The target was a DUF2513 domain-containing protein from Pseudomonas, and the binder was an antibody Fv. The site was a largely helical surface with an adjoining glycine-containing loop, where hydrophobic side chains lay among charged ones.

Target sequence: MQRRKELALRILVLIEDMDRGSGVDERNVSNNIGGSPAAFEVDIHYHLGLLASGGFLRVEMQPSTSVSIYHMTWAGHDLLDKLVKEVQ

Starting design: VH: EVQLVESGGGLVQPGRSLRLSCTASGFTLSNYAMSWVRQAPGKGLEWVAEIFDPVLDHHTEYAESVKGRFTISRDDSKSIVYLQMNSLRTEDTALYYCTRFPTHQGRQGYVSGLGMDVWGKGTTVTVSS VL: DIQMTQSPSSVSASVGDRVTITCRASQSISNNLNWYQQKPGKAPKLLIYAASRLESGVPSRFSGSGSGTDFTLTISSLQPEDFASYFCQQNYNPPRTFGGGTKVEME

Predicted structure:
């Protein structure tokens, strides 16, 4: 799977806008970007993993559902700012 | 000004076809998912179909009631969204709205609220013998 | 598919009344719920997204609350322009199903 800067940008913008202090679960990311096909869910999951491993998102697992919850980090905001300039 | 204008509605017999068009202006269509929502006379709203933007490979989704009969498509260069409606039934009689579904516009033209924020006036489809 | 059950189907109310409309999802949708207003002969208008976020230009007398399966739209003091139909919509998964609607009419 390839890293796609435009998809990473969409994920970061979505998390910045949707997070009201409790984080954004992975199902909300998938449903608000790509919806239902398994291929888009896999690609979004891959990019969430890249962003988390890079320190741009903090991830926690919700115990009751085993769904990952994502929080924007300071570095994540910095990356978002840079990507907005580059894609323009 | 942001606008959506639907066209192509009319009176048709069951089993026939129609193609609806939605012309977008005042925004870059390729940055948005687009949907069709219908409302039968005196009834509520029913989500019909959705087509995603190019980053999501123009992925399409359909209500079960229209799957296999309706096809949503888009031509971003012309700023038009289409709904091809085949094998029409009397229960397809409705006012058909085109709607914009922003994916990310929280920064510099991206909205992340993810509601149907712009609606057209609709075009009426009547399926009757 | 996620079923949305909206109640009541109609409300008779007077200017100044508090009006509460509820919406229940057949499964958890987290906060992925929108509210729309529709006046007769007009297209729907987005009022609230993400359960509780007011769309730009929406008066503060409108508020939304809830998470999971149970959601509420409240109009704190009904105004003459608020007589309309209101619809919830889940935005968790396609098909993005609507509730059956609530007609708010003058008593």
């Amino acid at each position: 799977m390839q890293r796609r800067k435009e998809l990473a940008l969409r994920i970061l913008v979505l998390i910045e806008d949707m997070d009201r202090g409790s984080g954004v679960d992975e199902r909300n990311v998938s449903n608000n970007i790509g919806g239902s096909p398994a291929a888009f869910e896999v690609d979004i999951h891959y990019h969430l993993g890249l962003l988390a491993s890079g320190g741009f998102l903090r991830v926690e697992m919700q115990p009751s559902t085993s769904v990952s919850i994502y929080h924007m980090t300071w570095a994540g905001h910095d990356l978002l700012d840079k990507l907005v300039k580059e894609v323009q | 000004e942001v606008q959506l204008v639907e066209s192509g509605g009319g009176l048709v017999q069951p089993g026939r076809s129609l193609r609806l068009s939605c012309t977008a202006s005042g925004f870059t269509l390729s940055n948005y998912a687009m949907s069709w929502v219908r409302q039968a006379p005196g009834k509520g709203l029913e989500w019909v179909a959705e087509i995603f933007d190019p980053v999501l490979d123009h992925h399409t989704e359909y209500a079960e009631s229209v799957k296999g009969r309706f096809t949503i498509s888009r031509d971003d260069s012309k700023s038009i969204v289409y709904l091809q409606m085949n094998s029409l039934r009397t229960e397809d009689t409705a006012l058909y709205y085109c709607t914009r579904f922003p994916t990310h516009q929280g920064r510099q033209g991206y909205v992340s609220g993810l509601g149907m924020d712009v609606w057209g006036k609709g075009t009426t489809v009547t399926v009757s013998s | 598919d996620i079923q949305m059950t909206q109640s009541p189907s109609s409300v008779s109310a007077s200017v100044g009344d508090r009006v509460t409309i509820t919406c229940r999802a057949s499964q958890s949708i987290s906060n992925n719920l929108n509210w729309y207003q529709q006046k007769p002969g007009k297209a729907p208008k987005l009022l609230i997204y993400a359960a509780s976020r007011l769309e730009s230009g929406v008066p503060s007398r409108f508020s939304g609350s809830g998470s999971g399966t149970d959601f509420t739209l409240t109009i704190s003091s009904l105004q003459p322009e608020d007589f309309a139909s209101y619809f919830c919509q889940q935005n968790y998964n396609p098909p993005r199903t609507f509730g059956g609607g609530t007609k708010v009419e003058m008593e």

All structures and effects on binding described here were computed, not measured. Residues are numbered sequentially along each chain, not by an antibody scheme, and the binder's are marked heavy or light. Each variant was compared with the reference, meaning the best design up to that point.

In the starting model, CDR-H2 paired heavy D53 with target R10 in a salt bridge, while heavy L56, D57 and H59 gathered against target F40. In CDR-H3, heavy H104 rested on target V13 and L14, and heavy R107 formed salt bridges with target E16 and D81. The light chain added hydrogen bonds to target N28, N31 and N32.

The first variant, heavy D57V + H104M, had lower predicted affinity than the starting design. Both replacements put nonpolar side chains where polar ones had met hydrophobic target residues: F40 for the aspartate, V13 and L14 for the histidine. That looked chemically reasonable, but the variant could not be placed reliably on the target, so its contacts offered no explanation.

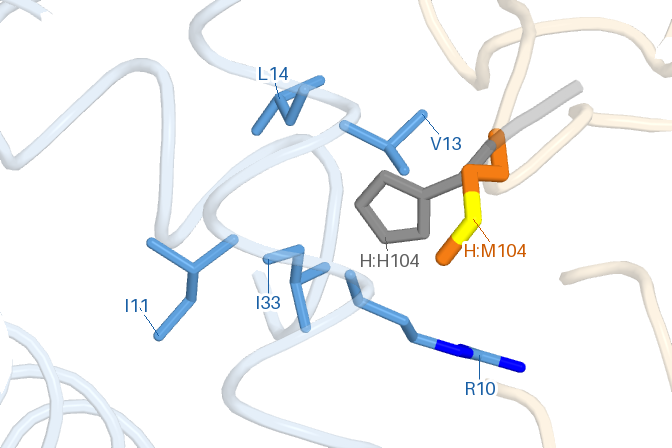
Heavy H104M is shown near target R10, V13 and L14, with the old side chain gray, the new one orange and target residues blue. Dashes in these pictures mark polar contacts in a single prediction; the text counts only contacts that most of the models share.

Heavy D53K + V55Y + R107K + L114N was predicted to weaken binding. Its bound arrangement was uncertain, but heavy D53K reversed the charge facing target R10, a plausible source of repulsion. Heavy R107K kept the charge that suited target E16 and D81 while losing arginine's broad hydrogen-bonding group. The other replacements altered side chains that had touched target R10 and N32.

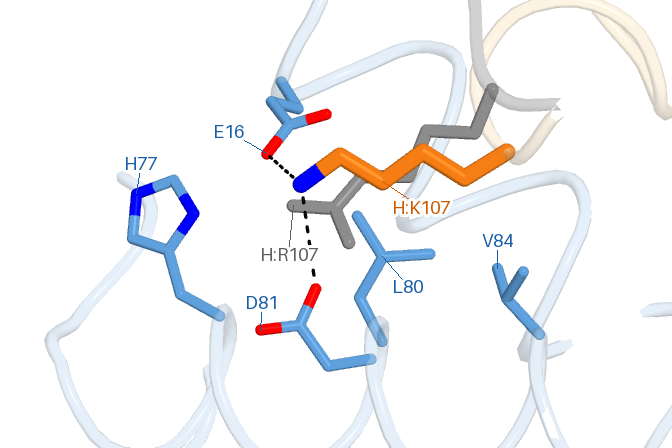
Heavy R107K appears with target E16, L80 and D81.

Heavy V55L + light Y92G was also expected to hurt. Heavy V55 had lain against target R10 and made a backbone hydrogen bond to target R4, while light Y92, in CDR-L3, had leaned on target R27. No dependable model of the complex emerged, though either the longer leucine or the missing ring could have spoiled the fit.

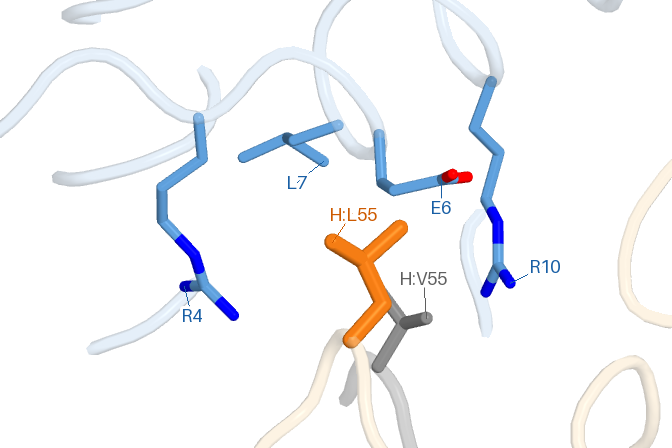
Heavy V55L is drawn among target R4, E6, L7 and R10.

With heavy D53Q + S112H, predicted affinity was lower. Neutral glutamine could not preserve the salt bridge to target R10, and histidine enlarged a CDR-H3 residue that had only grazed target D17. The lost charge was a reasonable suspect, but the new geometry was too uncertain to confirm it.

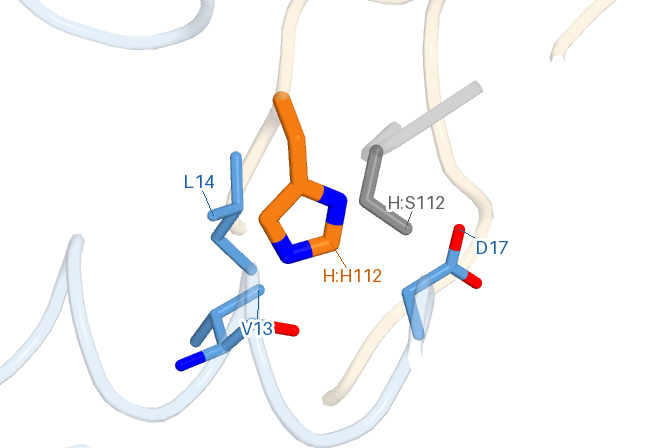
Heavy S112H is overlaid on the reference pose beside target V13, L14 and D17.

Heavy V55Y + D57R + H59Y + light Y92G was predicted to weaken binding. The heavy replacements all enlarged CDR-H2 side chains that had met target R10, P37 or F40, while the light chain again lost its ring against target R27. Crowding was possible, although no trustworthy pose was available to show it.

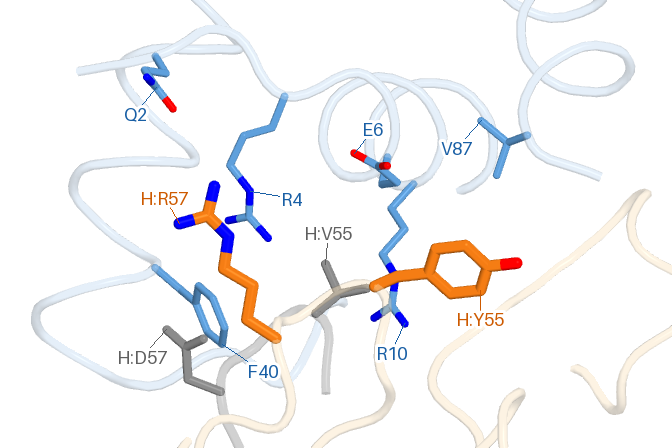
Heavy V55Y + D57R is shown with target R4, E6, R10 and F40.

Heavy G106L + Q108F + S112R + light R53W was expected to hurt. Tryptophan removed a positive charge in CDR-L2 near target R20, but phenylalanine lacked the polar group of heavy Q108, which had hydrogen-bonded to target Q88. The remaining replacements added bulk near target V13 and D17. With the binding mode unresolved, none could be singled out.

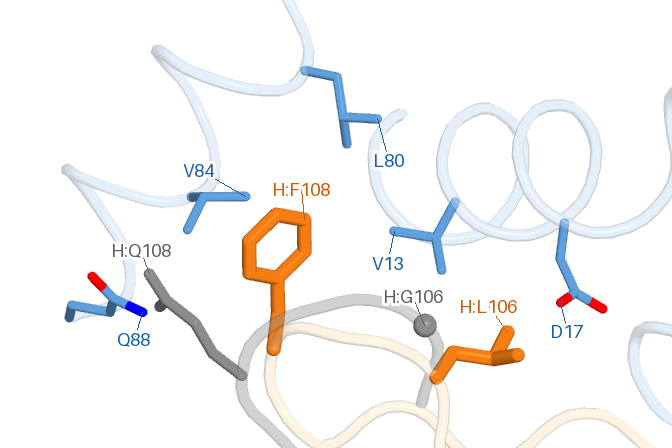
Heavy Q108F + G106L appears near target V13, D17, V84 and Q88.

Heavy G106M + S112R left predicted affinity about the same, and the starting design remained the reference. Methionine only brushed target V13, as glycine had, and arginine found no stable partner despite the serine's proximity to target D17. Heavy Q108 also lost its hydrogen bond to target Q88. The longer side chains apparently added little useful contact.

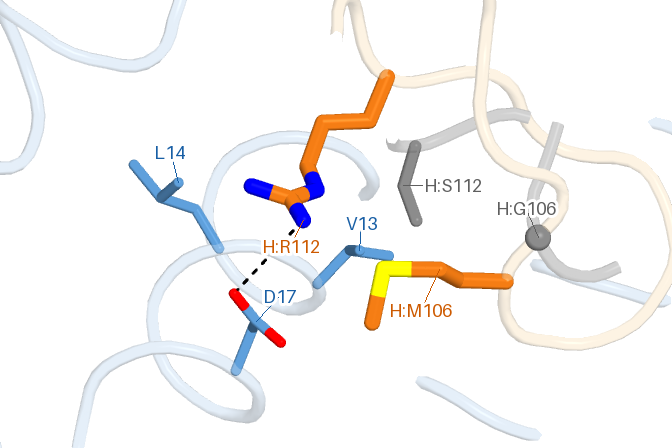
Heavy S112R + G106M is shown by target V13, L14 and D17, with the reference overlaid on the new pose.

For heavy D53L + T103V + R107K + light N93D, predicted affinity was lower. Heavy T103 and light N93 had made only glancing contact, with target R10 and N31 respectively. The likelier costs were removing the acid opposite target R10 and changing the base opposite target E16 and D81, though the variant's own contacts could not be established.

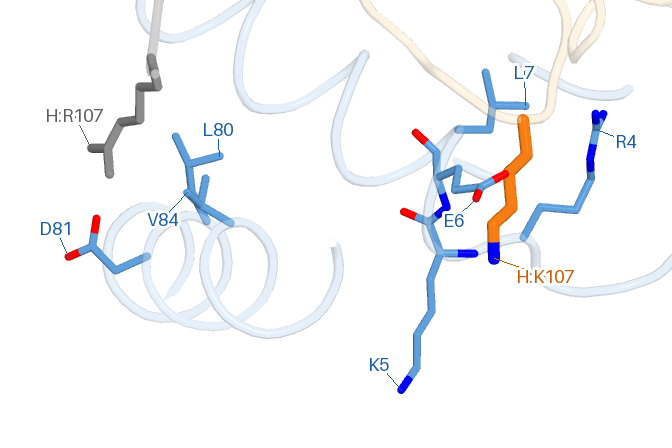
Heavy R107K is overlaid on the reference pose, with target residues including L80, D81 and V84.

Heavy D53G + light N93F was predicted to weaken binding. Glycine removed the partner of target R10 and may have loosened CDR-H2, while phenylalanine put a bulky ring near polar target N31. The pose was again doubtful. Every variant lacking heavy D53 had fared worse, which suggested that the aspartate mattered, although it was never replaced alone.

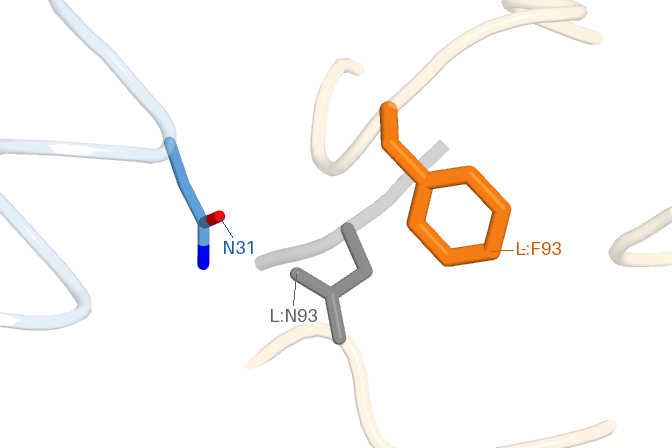
Light N93F is drawn beside target N31.

Heavy L56R + light R53E was expected to hurt. In principle, glutamate offered target R20 an opposite charge in place of a like one. However, the new arginine put a charge where leucine had nestled against hydrophobic target I33 and F40. That cost may have dominated, but the complex was not modelled with enough certainty to tell.

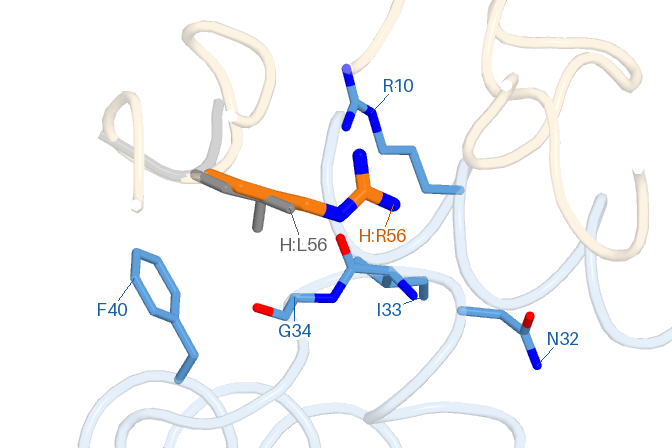
Heavy L56R is overlaid on the reference pose near target I33, G34 and F40.

Heavy H59M + H104W lowered predicted affinity. Methionine replaced a ring lying against target P37 and F40, and tryptophan brought a much larger ring to the position facing target V13 and L14. No reliable placement was found. As in the first variant, making these parts of the binder more hydrophobic was not sufficient.

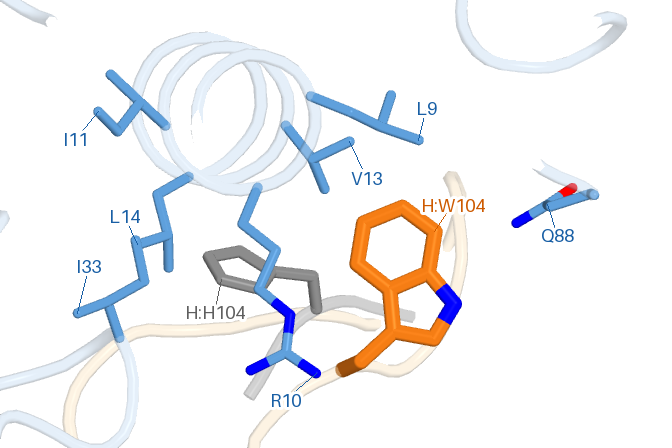
Heavy H104W appears among target L9, R10, V13 and L14.

Light S30D + Y92F made no appreciable difference to predicted affinity and was not kept. The aspartate in CDR-L1 stayed at the fringe, skimming target N28. Phenylalanine rested on target N31, whereas tyrosine had made a backbone hydrogen bond there and touched target R27. Heavy L114 also lost contact with target N32, so this edge seemed to tolerate some rearrangement.

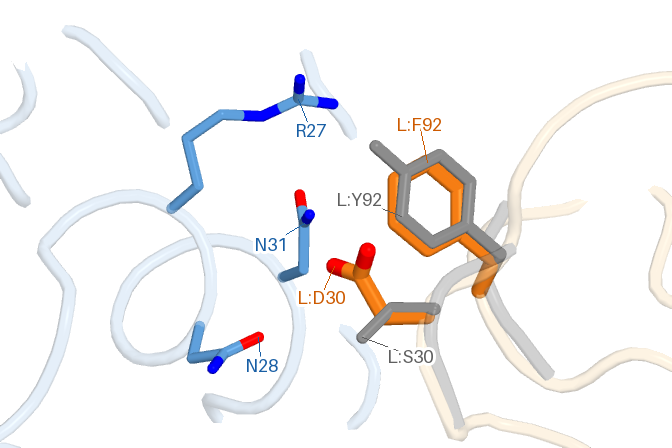
Light Y92F + S30D is shown with target R27, N28 and N31, with the reference overlaid on the new pose.

Heavy P54K + G106L + G109V + V111F was predicted to strengthen binding and became the reference. The pose shifted, and CDR-H3 positions that had contributed little now engaged the target: heavy L106 met V13 and D17, heavy V109 met L9, and heavy F111 covered R10, V13 and L14. Heavy K54, like the proline before it, had no lasting contact.

Elsewhere, heavy R107 gained packing against target V13, and heavy Y110 made a backbone hydrogen bond to target R10. Heavy L114 left target N32, and light R53 was no longer close to target R20. Burying the hydrophobic face of the target helix plausibly drove the gain, but no replacement was isolated, and heavy G106L had also appeared in an unfavorable combination.

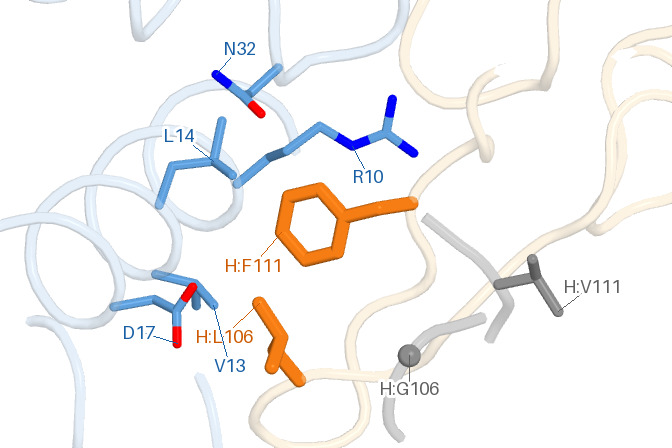
Heavy V111F + G106L is shown by target R10, V13, L14 and D17, with the earlier binder overlaid on the new pose.

On that background, heavy R107G + light R96Y gave far lower predicted affinity. Glycine erased a side chain that had both formed salt bridges with target E16 and D81 and lain against target V13 and L80. Tyrosine replaced the CDR-L3 arginine that hydrogen-bonded to the backbone of target G34. Either loss could have mattered, and the variant yielded no credible pose.

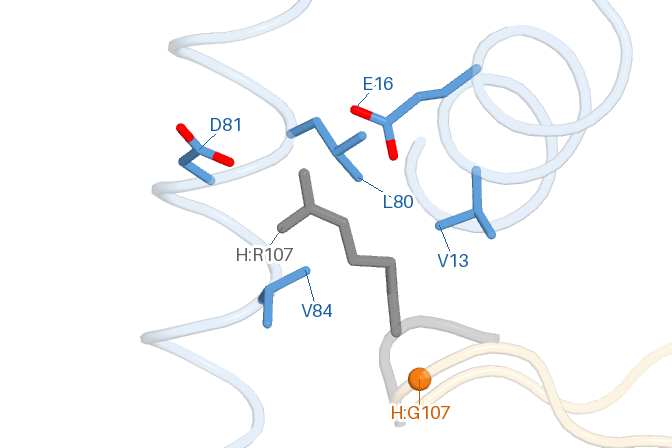
Heavy R107G is drawn with target V13, E16, L80 and D81.

Heavy F111V + S112P was expected to help, and the variant became the reference. Restoring valine at heavy 111 narrowed that position's contacts to target L14. Proline, however, fitted against target R10, I33 and G34, where serine had scarcely reached G34. Its ring may have supplied packing while stiffening CDR-H3, and the phenylalanine was evidently dispensable in its company.

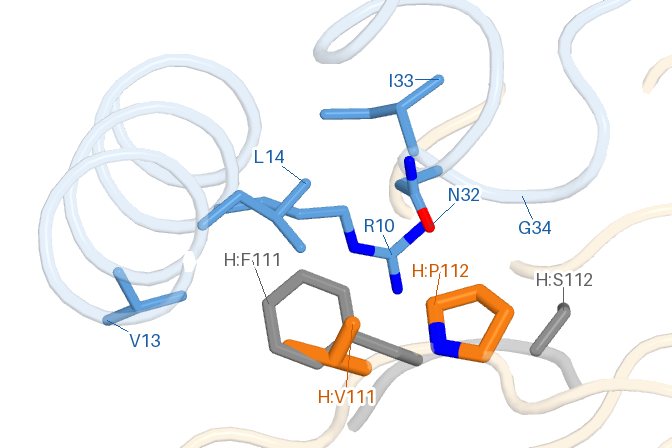
Heavy F111V + S112P appears near target R10, L14, I33 and G34.

Heavy F52Y + light N32H was predicted to strengthen binding greatly, and both replacements were kept. In the reference, heavy F52 had touched target P37. Tyrosine instead lay along target G35, S36 and F40 and hydrogen-bonded to the backbone of S36. A ring bearing a hydroxyl suited this loop, since it could both pack and satisfy a backbone polar group.

Light H32 only grazed target N31, where asparagine by then had no persistent contact. Heavy L56 gained target I33 and G34, and heavy H59 gained target A39, while heavy V111 lost target L14 and heavy P112 lost target R10 and I33. The tyrosine seemed the likelier source of the improvement, though it was not tried alone.

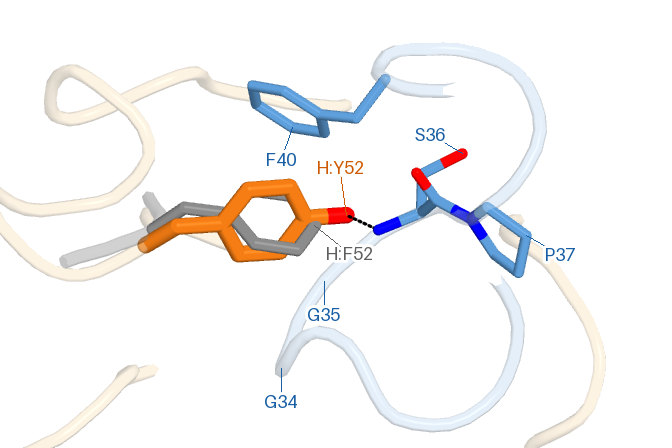
Heavy F52Y is shown beside target G35, S36, P37 and F40.

This variant was the best overall, with a confidently modelled interface and far higher predicted affinity than the start. It carried heavy F52Y + P54K + G106L + G109V + S112P + light N32H.

Final design: VH: EVQLVESGGGLVQPGRSLRLSCTASGFTLSNYAMSWVRQAPGKGLEWVAEIYDKVLDHHTEYAESVKGRFTISRDDSKSIVYLQMNSLRTEDTALYYCTRFPTHQLRQVYVPGLGMDVWGKGTTVTVSS VL: DIQMTQSPSSVSASVGDRVTITCRASQSISNHLNWYQQKPGKAPKLLIYAASRLESGVPSRFSGSGSGTDFTLTISSLQPEDFASYFCQQNYNPPRTFGGGTKVEME

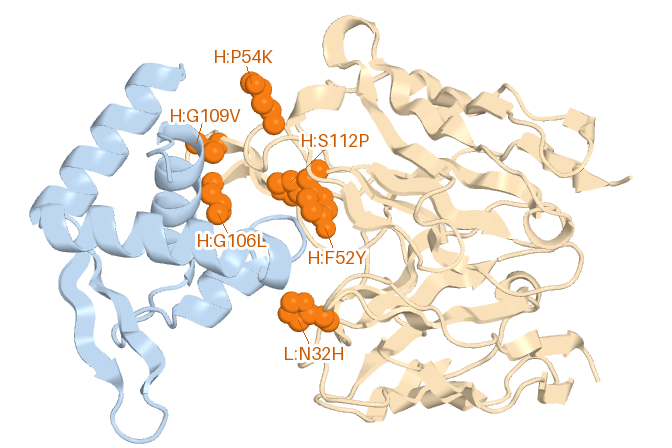
The whole final complex is shown with the target pale blue, the binder pale orange and side chains that differ from the start as orange spheres.

Taken together, the predictions favored an interface carried by CDR-H2 and CDR-H3. Its charged anchors were an aspartate at heavy 53 for target R10 and an arginine at heavy 107 for target E16 and D81. Along the target helix bearing L9, V13 and L14, the favored side chains were aliphatic: leucine at heavy 106 and valine at heavy 109. Around target I33 to F40, they were tyrosine at heavy 52, leucine at heavy 56 and proline at heavy 112, with valine sufficient at heavy 111.

The predictions disfavored variants that replaced either anchor, put a positive charge at heavy 56 or 57, enlarged heavy V55, or exchanged heavy H59 or H104 for more hydrophobic residues. Because replacements always came in groups, these preferences remained inferences. The pattern they favored was to preserve the salt bridges, cover the hydrophobic helix face and offer the target loop a hydrogen-bonding partner.